The target, a UPF0149 family protein from Pseudoalteromonas: MSPTKIRNNVIKLSELSTKQPNYYFIQGYLMGLGALPQMLPPSEWQPDLFGDINLQKESELKYLESLMALYNQSMDKVIQNELKMPAKCSLSKQDYRDSLKPNMPLPSYCKGVLQALKNINKRMLDAGQSRLLIT

The starting binder, a nanobody: QVQLQESGGGLVQPGGSLRLSCAASGFTGDLLVMRWYRQAPGEEREFVAFIIWFIDTTNYADSVKGRFTISRDNGKNTLYLQMNSLKPEDTAVYFCVALDFLLRESWGQGTQVTVSS

Predicted starting complex, target first:
């Protein structure tokens, strides 16, 4: 499946979801899941990323399949130590402040990474690890 | 690789009910989507229902809405299809289909459902 088709299908999946994350947030989120040495199942992260997804046709299952293709590619990049941001997440050479405005690629990617790390931390705590009490 | 075994097919009168089961085994990953398809003699395979395994999102073909219910067992990798108000047009071989995270698709052998007077 082509990278452009994966991107377009993932955007359509987001449009059918309650949280409607932008594509760069999704990319950052999936790369951030790579902070764990074990792959998380979609049940542990998909609701955190998208909320509720409203798939009403069999033909729309390809959007979910494209999300999983993107997830698998992201995990392959982590395994191969290819931890580069997407090219569009670069700061502008003319004025870096435009590149840092809300919903621009770089801030969205970074927010996605941070949200994934937050989910990972919550999952580790919910797996029965004792909380450390700090006085 | 996932292995699927369907059961629960048989002969039933019009208006009757059947419950199909599909047990998934032989894999260590999570299931992404499970589906039922059916195929009558001389016809192409027809979508019946799907369930997204990790959430309770379900969907049905128009021809079975209100009569069929797809579900899964909590704690087991078992898919069900409850078929009520069966019609002769529902006569077919019913196939269970699983898709996992790695996008590996597996088909069961099928179970025959026959609705006849």
């Amino acid at each position: 499946m082509s990278p452009t088709k994966i991107r377009n299908n993932v955007i359509k999946l987001s449009e059918l979801s309650t949280k409607q994350p932008n594509y760069y947030f999704i990319q950052g989120y999936l790369m951030g899941l790579g902070a764990l040495p074990q792959m998380l199942p979609p049940s542990e992260w998909q609701p955190d990323l998208f909320g509720d997804i409203n798939l009403q046709k069999e033909s729309e299952l390809k959007y979910l399949e494209s999300l999983m293709a993107l997830y698998n590619q992201s995990m392959d990049k982590v395994i191969q130590n290819e931890l580069k941001m997407p090219a569009k997440c670069s700061l502008s050479k003319q004025d870096y402040r435009d590149s840092l405005k809300p919903n621009m690629p770089l801030p969205s990617y970074c927010k996605g990474v941070l949200q994934a790390l937050k989910n990972i931390n919550k999952r580790m705590l919910d797996a029965g690890q004792s909380r450390l009490l700090i006085t | 690789q996932v292995q699927l075994q369907e059961s629960g097919g048989g002969l039933v009168q019009p208006g009757g009910s059947l419950r199909l089961s599909c047990a998934a085994s032989g894999f260590t990953g999570d299931l992404l989507v499970m589906r039922w398809y059916r195929q009558a003699p001389g016809e192409e395979r027809e979508f019946v229902a799907f369930i997204i395994w990790f959430i309770d999102t379900t969907n049905y073909a128009d021809s079975v809405k209100g009569r069929f219910t797809i579900s899964r067992d909590n704690g087991k990798n078992t898919l069900y299809l409850q078929m009520n108000s069966l019609k002769p047009e529902d006569t077919a071989v019913y196939f269970c289909v699983a898709l996992d995270f790695l996008l590996r698709e597996s088909w069961g052998q099928g179970t025959q459902v026959t609705v006849s007077s």

The site comprises helical residues within target positions 42–46 and 58–72, plus neighbouring loops. Initially, binder Leu32, Val33, Phe50 and Ile52 cover a hydrophobic patch of target Leu55, Leu61, Leu64 and Met68, while CDR3 lies along target Glu65 to Asn72.

All structures and outcomes here are computed, not measured. Numbering runs sequentially along each chain, without an antibody scheme, and residues belong to the binder unless marked as the target's.

Problem. In what direction, if any, would Phe50→Met/Asn59→His move predicted binding?

Solution. Sharply downward. In CDR2, Phe50 rests against target Lys57, Glu58 and Leu61, and Asn59 hydrogen-bonds to the backbone of target Gln56. The candidate has no reliable bound structure. Flexible methionine may replace the broad ring poorly, but either change could be responsible.

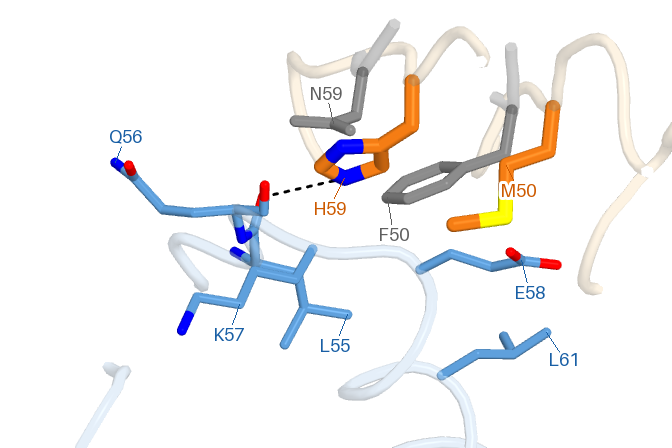
Phe50→Met/Asn59→His, with old side chains gray, new ones orange, and target Leu55 to Glu58 and Leu61 blue. Only one of the repeated predictions is pictured each time, with dashes for its possible hydrogen bonds; only those that persist from model to model count as bonds in the text.

Problem. Is Asp30→Asn/Thr57→Arg/Phe101→Gln a gain, a loss, or neutral for predicted binding?

Solution. A gain, making this the best design so far. Thr57 in CDR2 only grazes the target, whereas Arg57 forms a salt bridge with target Asp52 and a hydrogen bond to the backbone of target Ile53. Positions 30 and 101 both lose target Pro41, although Gln101 retains target Pro42, Met68 and the backbone hydrogen bond to target Asn72. The new charge pair is a plausible cause, but is not tested alone.

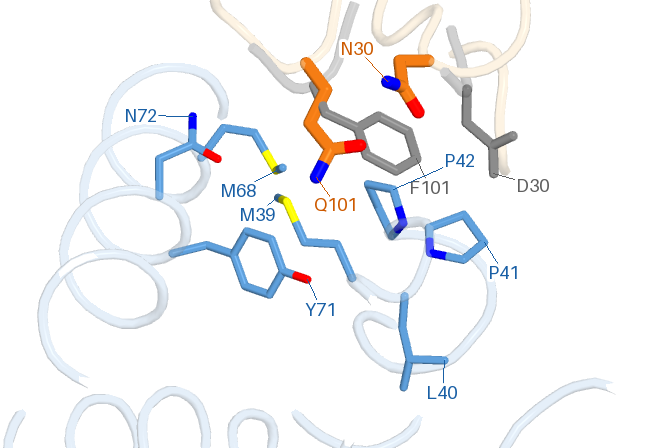
Asp30→Asn/Phe101→Gln with target Pro41, Pro42, Met68 and Asn72.

Problem. Is Ile55→Asn/Leu102→Gly enhancing, neutral, or detrimental for modelled affinity?

Solution. Enhancing, and both changes carry forward. Before and after, position 55 in CDR2 merely brushes target Gln46, as position 102 in CDR3 does target Asn72. Asn59 loses some packing against target Gln56, so the contacts do not explain the improvement. Shedding little-used hydrophobic side chains may help.

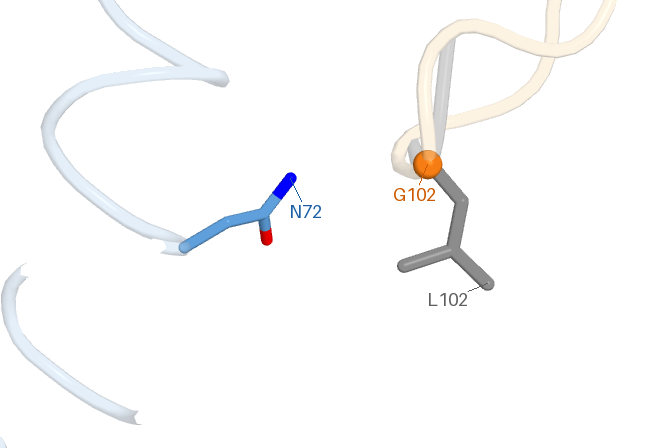
Leu102→Gly beside target Asn72.

Problem. What consequence does Val33→Leu/Phe54→Gln have for predicted binding?

Solution. It becomes much weaker. Val33 in CDR1 meets target Leu61, and Phe54 in CDR2 lies across target Pro42, Ser43 and Gln46. The candidate cannot be placed with confidence. Leucine may fit poorly, or polar glutamine may lack the packing surface of a ring.

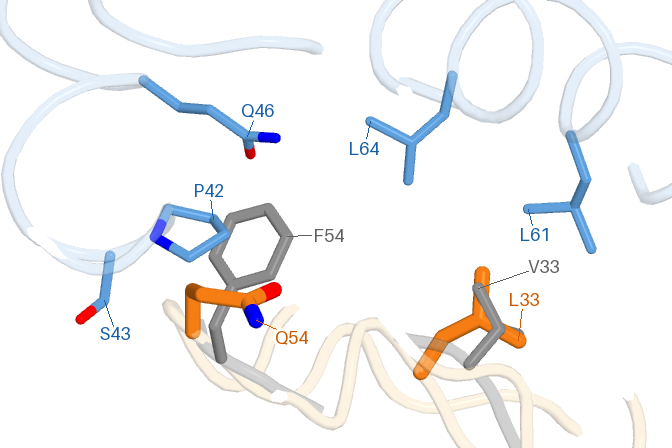
Val33→Leu/Phe54→Gln with target Pro42, Ser43, Gln46 and Leu61.

Problem. Which way, if any, would Val33→Tyr/Phe50→Leu move computed binding?

Solution. Downward. Tyr33 keeps target Leu61 and adds packing and a hydrogen bond with target Glu65. Leu50 keeps target Glu58 and Leu61 but no longer reaches target Leu55. The added bond apparently cannot offset the smaller surface at 50 or the extra bulk at 33.

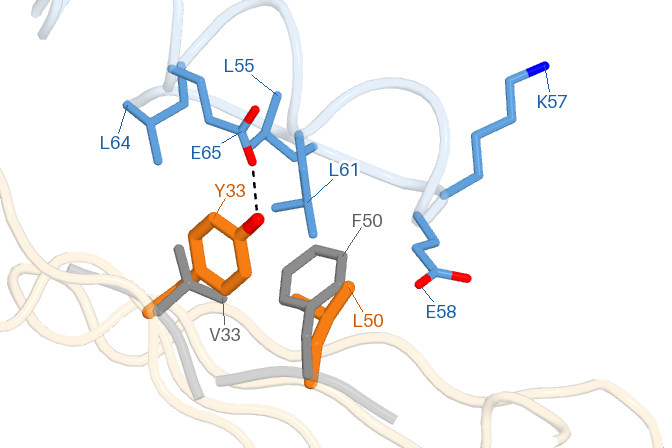
Val33→Tyr/Phe50→Leu with target Leu55, Glu58, Leu61 and Glu65.

Problem. Does Ile52→Val/Leu103→Tyr count as a gain, a loss, or neutral for predicted binding?

Solution. A large loss. Ile52 in CDR2 touches target Leu64, and Leu103 in CDR3 sits against target Glu65 and Ala69. No dependable complex emerges afterward. Shortening the first could leave a gap, while enlarging the second could crowd the helix.

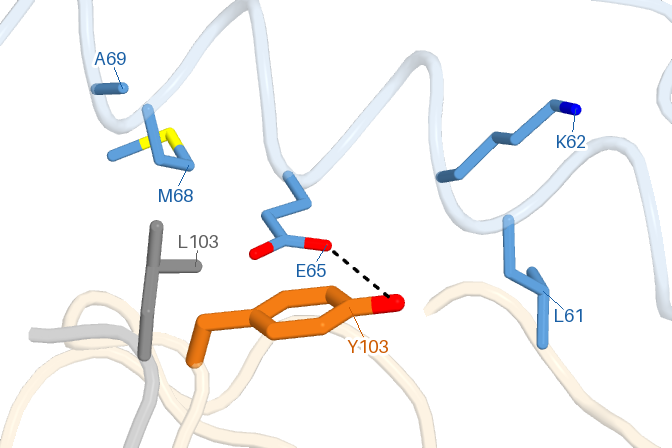
Leu103→Tyr with target Glu65, Met68 and Ala69.

Problem. Would Val33→Ala/Ile52→Met/Phe54→Ile enhance, preserve, or reduce modelled affinity?

Solution. Reduce it greatly. The original residues cover target Leu61, Leu64 and the surface around target Pro42, and the candidate's placement is uncertain. All the replacements are nonpolar, which suggests that shape matters as well as hydrophobicity.

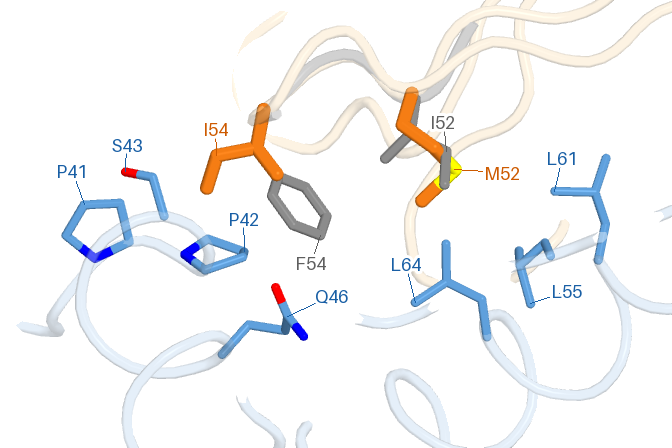
Ile52→Met/Phe54→Ile, laid onto the earlier design's pose, with target Pro42, Gln46 and Leu64.

Problem. What does Leu32→Ile/Asn59→Arg/Leu99→Met/Glu105→Asp do to predicted binding?

Solution. It becomes stronger, and this is now the best design so far. Asn59 contacts target Gln56 and Lys57; the longer Arg59 instead hydrogen-bonds to target Asn54 and the backbone of target Leu55 while lying against target Gln56. Ile32 in CDR1 retains target Leu64 and Met68. In CDR3, Met99 retains target Glu65, and position 105 still makes no lasting contact. Elsewhere, Asn30 takes over target Pro42 from Gln101, and Leu103 gains target Met68. Arginine's reach along the loop may explain the result, though no change is isolated.

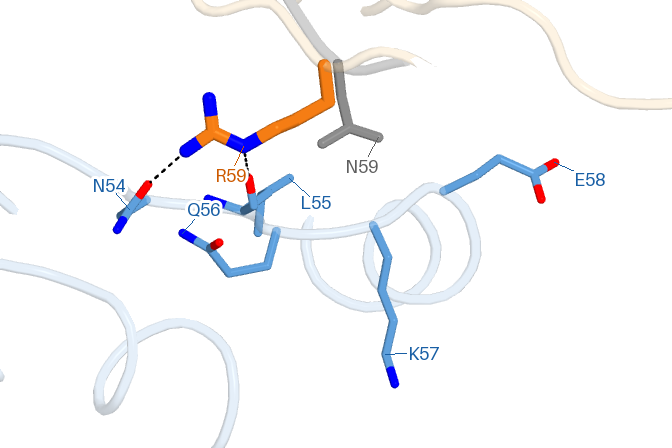
Asn59→Arg with target Asn54 to Glu58.

Problem. In what direction, if any, would Ile32→Val/Phe50→Glu/Phe54→Tyr/Arg59→Ser shift expected binding?

Solution. Far downward. With no trustworthy complex, the causes are conjecture. Glu50 would put a negative charge beside target Glu58 and hydrophobic Leu61, and Ser59 is probably too short to reproduce arginine's bonds to the target loop.

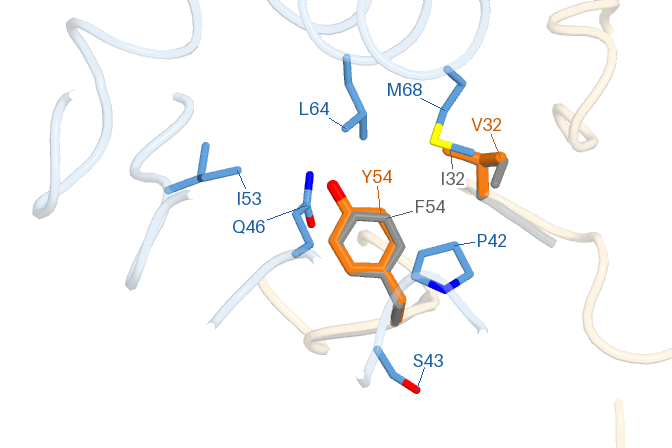
Ile32→Val/Phe54→Tyr, laid onto the earlier design's pose, with target Pro42, Gln46, Leu64 and Met68.

Problem. Is Ile32→Leu/Val33→Ile/Phe54→Tyr/Asn55→Gln a gain, a loss, or neutral for computed binding?

Solution. Roughly neutral, so the changes are not kept. Tyr54 preserves the ring's packing against target Pro42, Ser43 and Gln46 and hydrogen-bonds to the last, which Gln55 still only grazes. Positions 32 and 54 lose target Leu64, but Ile33 picks it up, and Phe50 gains target Lys57. These shifts may cancel.

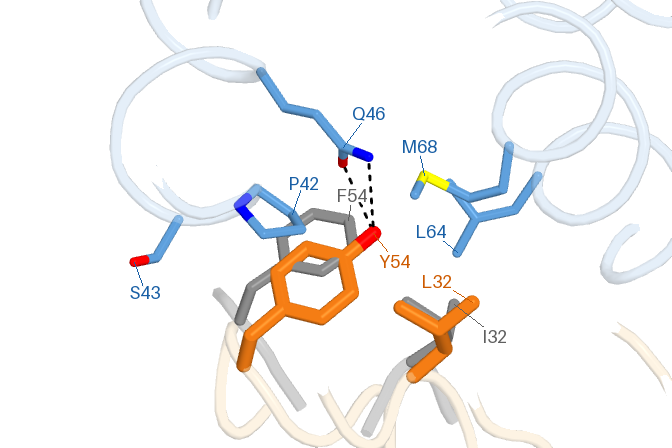
Ile32→Leu/Phe54→Tyr with target Pro42, Gln46, Leu64 and Met68.

Problem. Is the predicted effect of Ile32→Leu/Trp53→Ser/Phe54→Ile on affinity enhancing, neutral, or detrimental?

Solution. Strongly detrimental. The candidate finds no convincing position on the target. Ile54 removes the ring spanning target Pro42, Ser43, Gln46 and Leu64. Trp53 has no stable target contact but might support the shape of CDR2.

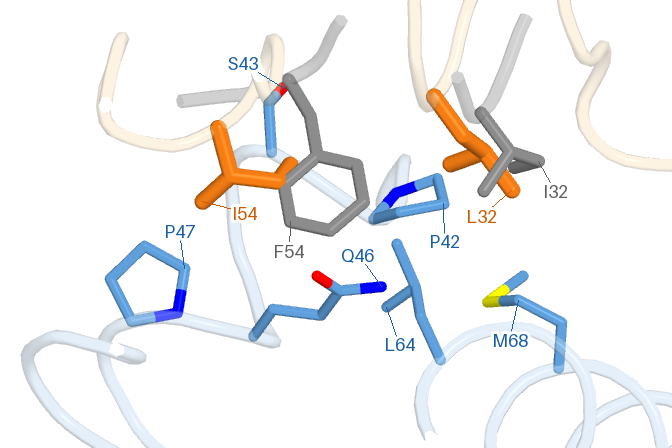
Ile32→Leu/Phe54→Ile with target Pro42, Gln46, Pro47, Leu64 and Met68.

Problem. What consequence does Ile32→Leu/Phe54→Ile/Leu103→Gln have for modelled binding?

Solution. It becomes far weaker. Positions 32, 52 and 54 all lose target Leu64; Ile52 also loses target Leu55, and Ile54 misses target Pro42. Polar Gln103 gives up leucine's packing against target Glu65, Met68 and Ala69. Phe50 gains target Lys57, apparently too little to compensate.

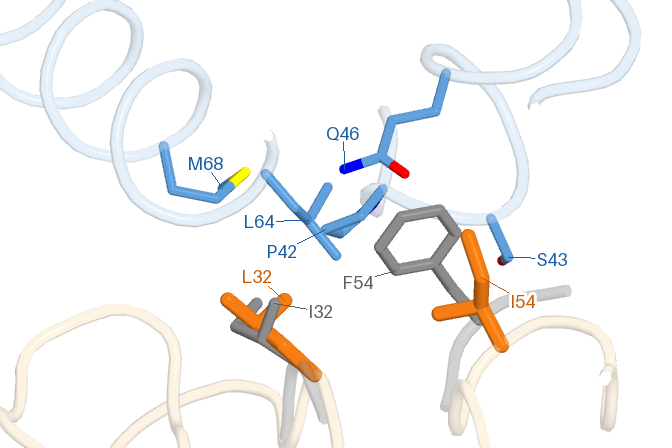
Ile32→Leu/Phe54→Ile with target Pro42, Ser43, Gln46, Leu64 and Met68.

Problem. Which way, if any, would Val33→Leu/Phe54→Tyr/Leu103→Trp move predicted binding?

Solution. Steeply downward. No reliable bound structure results. Since Tyr54 is tolerated in an earlier combination, suspicion falls on Leu33 fitting poorly against target Leu61, or bulky Trp103 crowding the helix near target Ala69.

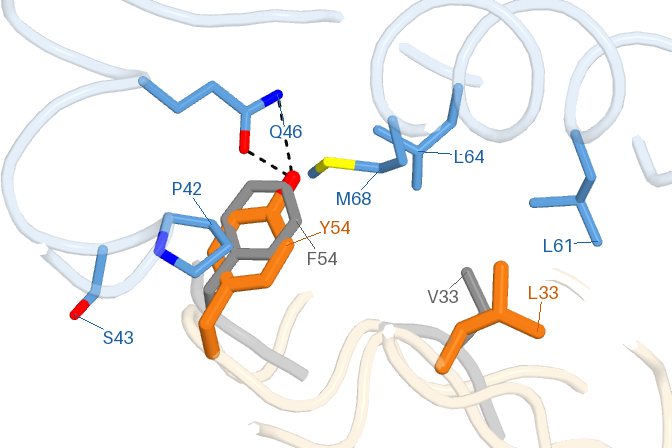
Val33→Leu/Phe54→Tyr with target Pro42, Gln46, Leu61 and Leu64.

Problem. Should Gly29→Asp/Phe54→Ile be labelled a gain, a loss, or neutral for expected binding?

Solution. A loss. Asp29 in CDR1 brushes target Pro41 and Pro42, where glycine has no regular contact. Ile54 trades target Leu64 for target Pro47, and Ile52 loses target Leu64 too. New contacts appear, including a hydrogen bond from Asn55 to target Asp52, but the lost hydrophobic packing may matter more.

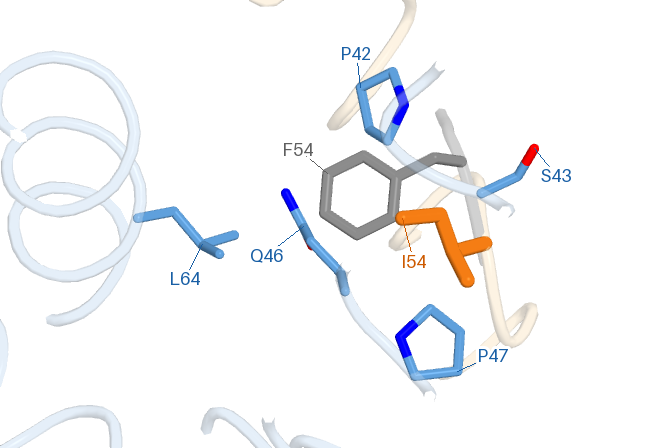
Phe54→Ile with target Pro42, Gln46, Pro47 and Leu64.

Problem. Is Val33→Ala/Phe54→Ile enhancing, neutral, or detrimental for computed affinity?

Solution. Severely detrimental. Small Ala33 scarcely reaches target Leu61, and Ile54 again lacks target Leu64. Phe50, Asn55 and Arg57 gain contacts along the target loop, which seemingly cannot replace packing against these leucines.

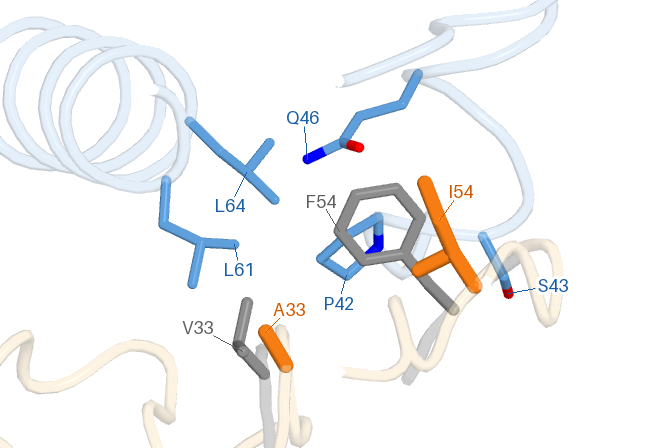
Val33→Ala/Phe54→Ile with target Pro42, Gln46, Leu61 and Leu64.

The best design overall carries Asp30→Asn/Leu32→Ile/Ile55→Asn/Thr57→Arg/Asn59→Arg/Leu99→Met/Phe101→Gln/Leu102→Gly/Glu105→Asp. It is predicted to be far better than the start, with moderate confidence in its modelled interface.

Its sequence: QVQLQESGGGLVQPGGSLRLSCAASGFTGNLIVMRWYRQAPGEEREFVAFIIWFNDRTRYADSVKGRFTISRDNGKNTLYLQMNSLKPEDTAVYFCVAMDQGLRDSWGQGTQVTVSS

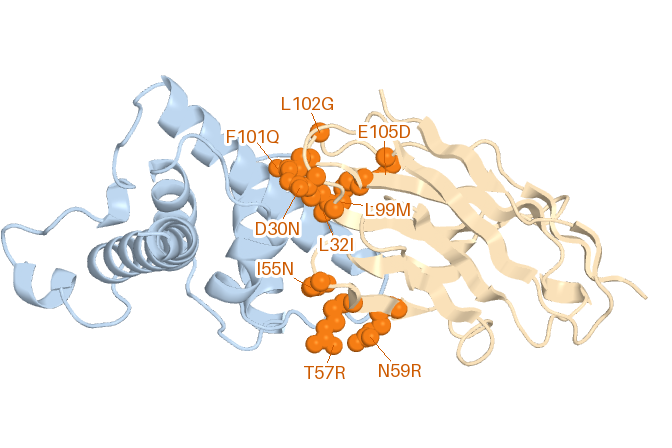
The final complex, with the target pale blue, the binder pale orange, and side chains that differ from the start as orange spheres.

For this target, the predictions favor a closely fitted hydrophobic centre: Ile32, Val33, Phe50 and Ile52 over target Leu55, Leu61, Leu64 and Met68, with Leu103 and Met99 against the helix near target Glu65. Position 54 appears to need an aromatic ring, phenylalanine or possibly tyrosine. Around this centre they favor polar partners: Arg57 for target Asp52, Arg59 for target Asn54 and the adjacent backbone, and the unvaried framework Tyr37 for target Glu58. Position 101 keeps its backbone bond to target Asn72 without needing a ring.

The changes to avoid are inferred from combinations. The predictions disfavor candidates with isoleucine or glutamine at 54, alanine, leucine or tyrosine at 33, or any tested replacement of Phe50, Ile52 or Leu103. Added hydrogen bonds appear worthwhile only while the central packing stays intact.